Student: The target is a GlcG/HbpS family heme-binding protein from Actinomycetes: MRPQFPTAAPPRPVPSRSAQQKAFTAVSWNAPTSQLVKRLDGAPHLADIPGTLFLAGGTPVTAKGGAPIAGIGVAGAPSGDLDEKYAQAGVAPQG

The starting minibinder is: QLYIDLSSSKPPPEVVIYLRSELSKKDFKKAMRAGKKAFKKMIEYFKRYGGLDEEELLEIEEEFEAYFDRLLNQ

Backbone model:
Amino acid sequence: MRPQFPTAAPPRPVPSRSAQQKAFTAVSWNAPTSQLVKRLDGAPHLADIPGTLFLAGGTPVTAKGGAPIAGIGVAGAPSGDLDEKYAQAGVAPQG
Amino acid sequence: QLYIDLSSSKPPPEVVIYLRSELSKKDFKKAMRAGKKAFKKMIEYFKRYGGLDEEELLEIEEEFEAYFDRLLNQ
Repeated sequence: MRPQFPTAAPPRPVPSRSAQQKAFTAVSWNAPTSQLVKRLDGAPHLADIPGTLFLAGGTPVTAKGGAPIAGIGVAGAPSGDLDEKYAQAGVAPQG
Repeated sequence: QLYIDLSSSKPPPEVVIYLRSELSKKDFKKAMRAGKKAFKKMIEYFKRYGGLDEEELLEIEEEFEAYFDRLLNQ
């Protein structure tokens, strides 16, 4: 289900494929996508998997015990490092 | 598979949460709180460096908070 946000005069709220794919990639491999992109040097065919995007900007959200429950994807900042910094802020400990 | 789009159609960075299926209420809330923190950090960027005017940022922030409150009150 894709919730509508907002209810008054909504734009066409289809999220960008980049942010969606980074979120999917991060949760699927349970790692920040910046770390996963380094894996392509030894396994370039990973980039061919549909729905994935091996670019910085994604990070997993984990439950206790480390199991991935969600991914956060960010796209459109001036750099992928900034995209991922914002995603990582979501999972950083408070303090 | 559930995508929750925290983006707007304007050109700030976009934030998307992809949820694994069959989450407990506790895990769903944890994922949503994580997305909220990422979104708020993104908004701090646009307040500091521009890209959207203040009125647009306030509208986006208000709409997000109302939407987020509705999701968490389930």

Where do they meet?

Tutor: The binder's second strand pairs with the target's strand through backbone hydrogen bonds at Gly71, Gly73 and Ala75, and its side chains reach the target helix carrying Ala19, Ala23 and Phe24. The binder's first helix lies across target Val61, Ile69, Tyr86 and Gly90. All structures and binding effects here are model predictions, not laboratory measurements.

Student: What do the binder substitutions Pro12Gly, Glu14Thr and Tyr49Arg do in round one?

Tutor: Predicted affinity increases, so this becomes the parent sequence, the baseline for comparison. On the pairing strand, Thr14 gives up glutamate's hydrogen bonds to target Ser16 but packs against both Ser16 and Ala75. Threonine's branched side chain suits strands, which may help. Gly12 makes no steady contact and Arg49 only grazes target Pro78, but the three effects cannot be separated.

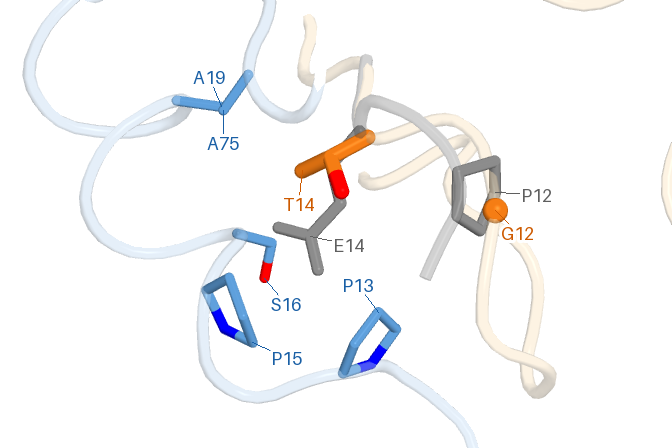
Glu14Thr and Pro12Gly near target Ser16 and Ala75, with old side chains gray, new ones orange and target residues blue. The close-ups each come from a single predicted structure, whose polar contacts are dashed; the text counts only contacts that most of the models share.

Student: Next, Tyr3Phe, Tyr18Leu and Lys30Arg?

Tutor: The set is computed to be unfavorable, and the parent stays. Phe3 still rests against target Gln20. The smaller Leu18 keeps target Ala23 and Phe24 but misses Val27, while Arg30, in the first helix, loses target Val61. Thinner nonpolar packing may contribute.

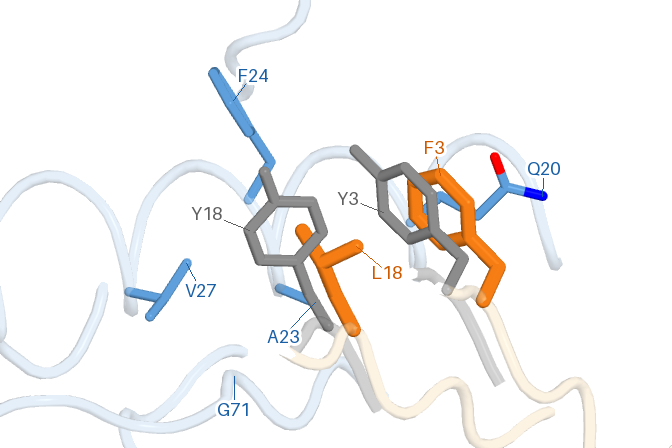
Tyr18Leu and Tyr3Phe with target Gln20, Ala23, Phe24 and Val27.

Student: And Tyr18Leu with Gly51Trp?

Tutor: The pair is predicted to impair binding and is dropped. Trp51 reaches from a loop to target Pro78, which glycine did not, but Leu18 again misses target Val27. Binder Ile17 also loses its packing against target Ile72.

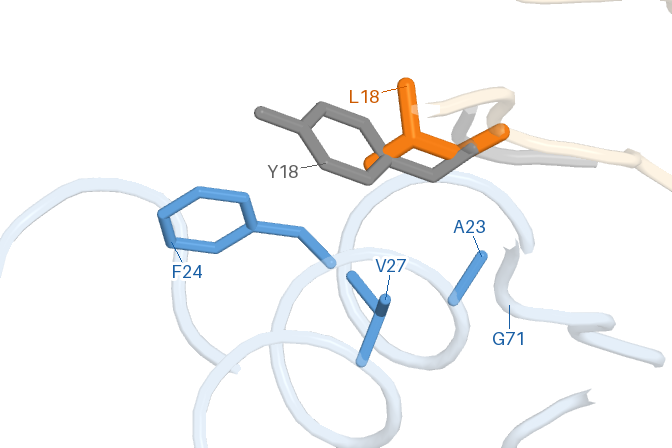
Tyr18Leu beside target Ala23, Phe24 and Val27.

Student: What about Lys30Arg with Tyr45Asp?

Tutor: Predicted affinity is essentially unchanged, so the parent stands. Arg30 keeps the hydrogen bond to the target's Thr62 backbone and trades Val61 for Ala63. Further along the helix, Asp45 loses tyrosine's packing on target Pro78 but gains a salt bridge to Lys85 and a hydrogen bond to Tyr86. Polar gains may offset lost packing.

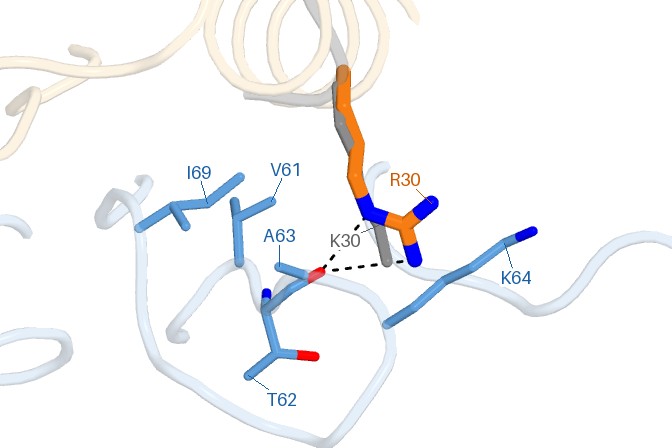
Lys30Arg among target Val61, Thr62, Ala63 and Ile69.

Student: Round five tries Ser8Gly, Ser9Thr and Lys37Ile.

Tutor: Predicted affinity decreases, and none is kept. The two loop serines only brushed the target around Arg12, and their replacements touch even less. In the helix, Ile37 adds target Ala89 to its contact with Gly90. Elsewhere, binder Ser7 loses a backbone hydrogen bond to target Arg12. A looser loop is one possible cause.

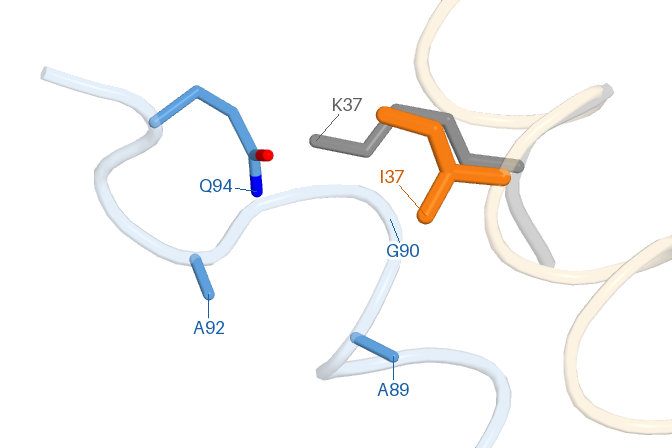
Lys37Ile near target Ala89 and Gly90.

Student: How do Val16Ile and Gly51Trp fare?

Tutor: They are predicted to improve binding greatly, and both enter the parent sequence. Ile16 keeps valine's contacts with target Ala19, Gln20 and Gly73, and its extra carbon may fill the space better. Trp51 packs on target Pro78, a pairing that suits an aromatic ring. Binder Met42 and Phe46 also gain contacts with target Ala77 and Gly76, respectively. Trp51 appeared in round three's unfavorable pair too, so it does not guarantee a gain.

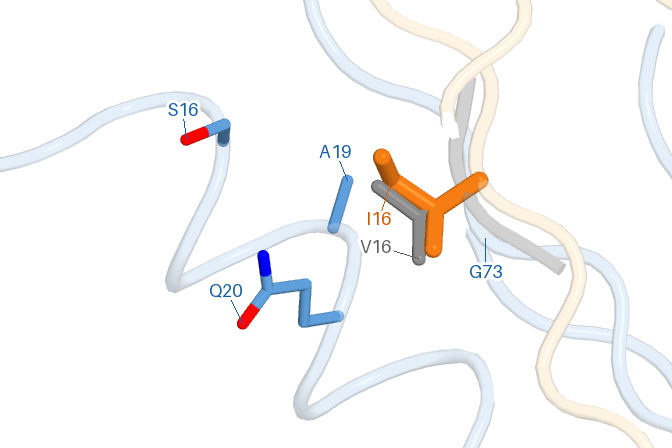
Val16Ile with target Ser16, Ala19, Gln20 and Gly73.

Student: Then Lys37Arg, Lys41Ala and Tyr45Asp, all in the first helix?

Tutor: The combination is computed to be about neutral and is not adopted. Arg37 hydrogen-bonds to the target backbone at Gly90, where lysine used Ala89. Short Ala41 largely loses target Tyr86, while Asp45 again exchanges target Pro78 for polar bonds to Lys85 and Tyr86. This stretch seems to accept alternative contacts.

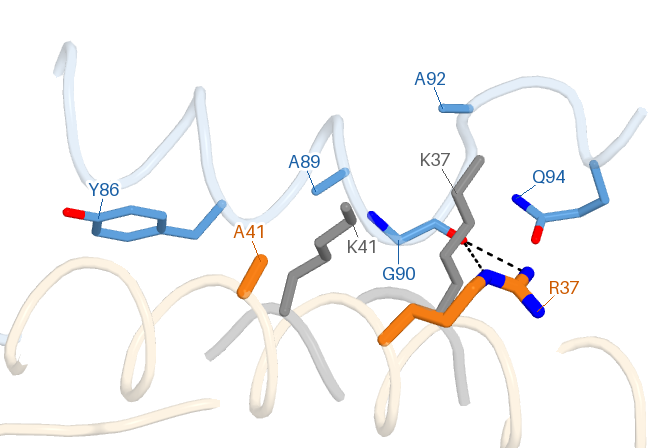
Lys37Arg and Lys41Ala near target Tyr86, Ala89 and Gly90.

Student: What happens with Val15Leu and Lys37Arg?

Tutor: Predicted affinity decreases sharply, so the parent is retained. Val15, on the pairing strand, only skimmed target Ile72, Gly73 and Val74. Leu15 presses against Ile72 and Val74, the binder shifts, and its Thr14 and Ile17 lose their packing on target Ala75 and Ile72. Arg37 bonds to target Gly90 as in the neutral round, which makes leucine's longer reach the likelier problem.

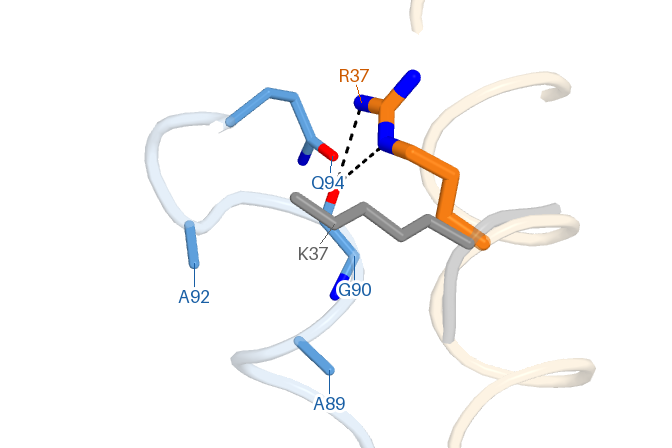
Lys37Arg beside target Ala89 and Gly90.

Student: Suppose Lys37Arg comes with Leu19Ile.

Tutor: Predicted binding hardly changes, and neither is carried forward. At the strand's end, Ile19 grazes target Ile69 and Ala70 just as leucine did, and Arg37 again bonds to target Gly90. Binder Arg20 loses its contacts with target Val27 and Ile69, without an evident net cost.

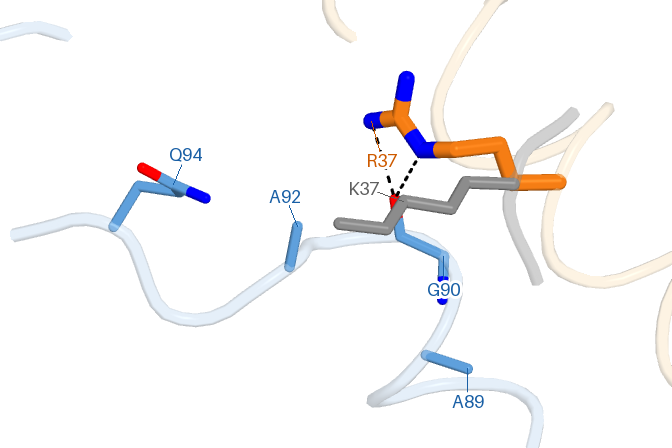
Lys37Arg with target Ala89, Gly90 and Gln94.

Student: Round ten brings Thr14Ser and Ile16Val.

Tutor: This is computed to be unfavorable, leaving the parent in place. Each strand residue loses a methyl group. Ser14 keeps its backbone bond to target Ala75 but no longer packs against it, while Val16 keeps isoleucine's partners. Binder Met42 and Phe46 also let go of target Gly76. The strand may fit less snugly.

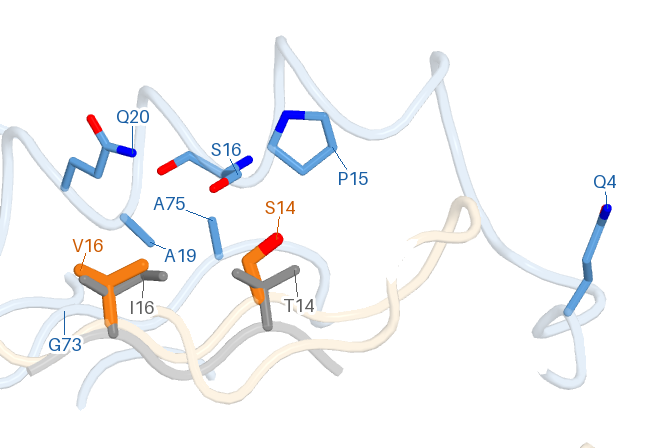
Ile16Val and Thr14Ser near target Ser16, Ala19, Gln20 and Ala75.

Student: And Pro13Thr with Val15Leu?

Tutor: They are predicted to impair binding severely and are discarded. Pro13, just before the strand, lightly touched target Ala75, whereas Thr13 packs on Gly76. Leu15 again meets target Ile72 and Val74, and the binder moves, losing the same Thr14 and Ile17 contacts as in round eight. The new packing seems to displace the old.

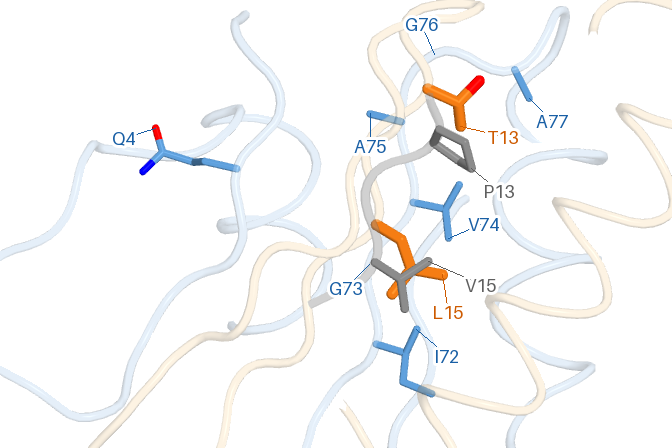
Val15Leu and Pro13Thr along target Ile72, Val74, Ala75 and Gly76.

Student: What of Ile16Val with Tyr18Ala?

Tutor: Predicted affinity stays about level, and the parent is unchanged. Val16 holds the same contacts. Ala18 keeps target Ala23 and the backbone bond to Gly71 but loses Phe24 and Val27. Binder Gln1 and Tyr3 now pack on target Phe24, perhaps compensating. Neither Ile16 nor Tyr18 looks indispensable, and the lost Val27 contact alone is a doubtful explanation for rounds two and three.

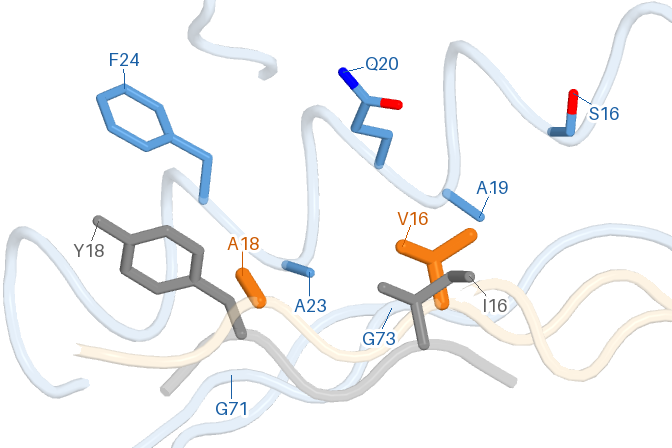
Ile16Val and Tyr18Ala facing target Ala19, Gln20, Ala23 and Phe24.

Student: How about Tyr3Phe with Val15Leu?

Tutor: The pair is computed to be strongly unfavorable and is set aside. Phe3 preserves tyrosine's contact with target Gln20. Leu15 packs on target Ile72 and Val74, with the familiar shift and losses at binder Thr14 and Ile17. That pattern across different partners suggests leucine is too bulky here.

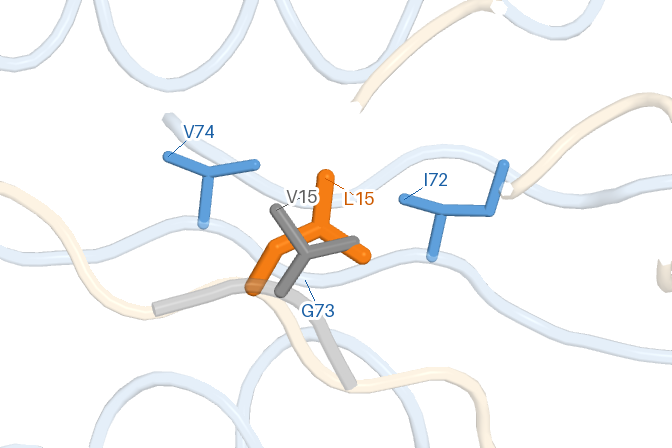
Val15Leu against target Ile72, Gly73 and Val74.

Student: Next come Pro13Thr and Ala34Gly.

Tutor: Predicted affinity decreases steeply, so the parent remains. In the helix, Ala34 nestled its methyl among target Val61, Ile72 and Val91, whereas Gly34 scarcely reaches Ile72 and Gly90. Thr13 again meets target Gly76, and the binder shifts. Glycine may leave a cavity and weaken the helix, but losing proline's rigidity could also matter.

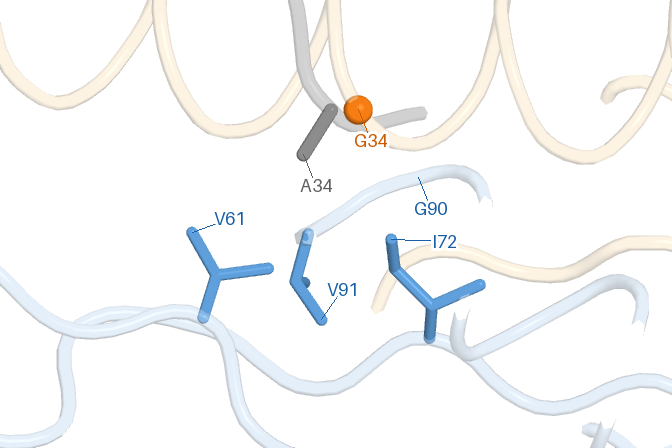
Ala34Gly among target Val61, Ile72, Gly90 and Val91.

Student: What do Val15Leu, Tyr18Leu and Lys30Arg do together?

Tutor: They are predicted to impair binding greatly, and none is retained. Leu18 loses target Val27, Arg30 loses Val61, and Leu15 pushes against Ile72 and Val74. The binder shifts once more, and its Thr14 stops packing on target Ser16 and Ala75. Crowding at position 15 is again the main suspect.

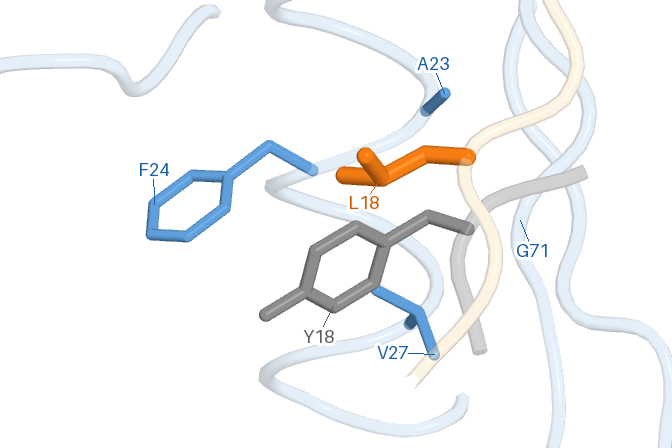
Tyr18Leu near target Ala23, Phe24, Val27 and Gly71.

Student: And Tyr18Leu, Lys37Arg and Tyr45Asp?

Tutor: The computed effect is roughly neutral, so the parent holds. This time Leu18 keeps all of tyrosine's partners, including target Val27. Arg37 bonds to the target's Gly90 backbone, and Asp45 hydrogen-bonds to Tyr86 without the salt bridge. Binder Ile17 loses target Ile72 here too, so that loss alone does not account for the steep drops.

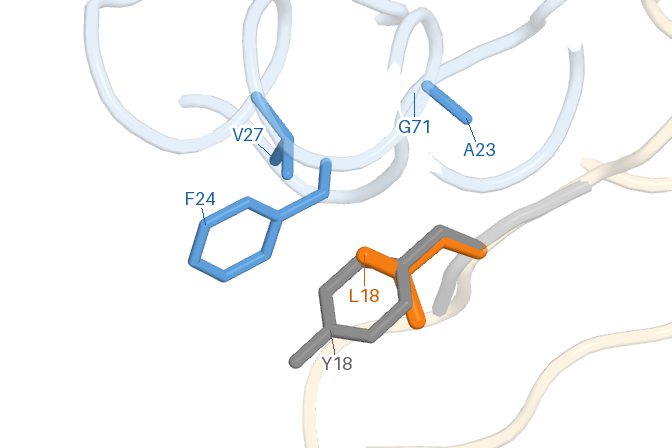
Tyr18Leu with target Ala23, Phe24 and Val27.

Student: Which design comes out best overall?

Tutor: The parent from round six, carrying Pro12Gly, Glu14Thr, Val16Ile, Tyr49Arg and Gly51Trp. It is predicted to bind far better than the start, with a confidently modelled interface. Its sequence is: QLYIDLSSSKPGPTVIIYLRSELSKKDFKKAMRAGKKAFKKMIEYFKRRGWLDEEELLEIEEEFEAYFDRLLNQ

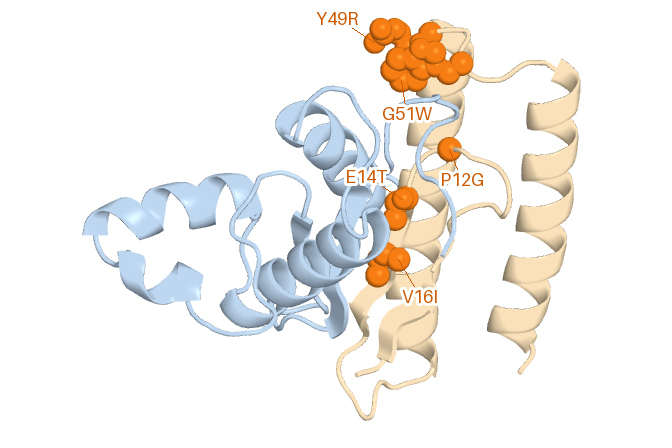
The final complex, with the target pale blue, the binder pale orange and side chains that differ from the start as orange spheres.

Student: So what does this target want from a binder?

Tutor: The predictions favor a strand paired with target Gly71, Gly73 and Ala75, carrying branched side chains: threonine at binder position 14, compact valine at 15 and isoleucine at 16, though valine can serve there. Tyrosine at 18 covers the target's nonpolar Ala23, Phe24 and Val27, with smaller residues tolerated in some combinations.

Along the binder's helix, they favor alanine at 34 against target Val61, Ile72 and Val91, and long, basic side chains at 30 and 37 that hydrogen-bond to the target backbone. Binder Met42, Tyr45, Phe46 and Trp51 cover target Gly76 to Pro78 with nonpolar and aromatic surface, although aspartate at 45 is tolerated.

Above all, the predictions argue against leucine at 15, which always accompanies a shifted binder and a large loss. They also discourage threonine at 13 and glycine at 34, though neither appears alone. Added contacts seem to help only when the binder stays seated along the target's strand.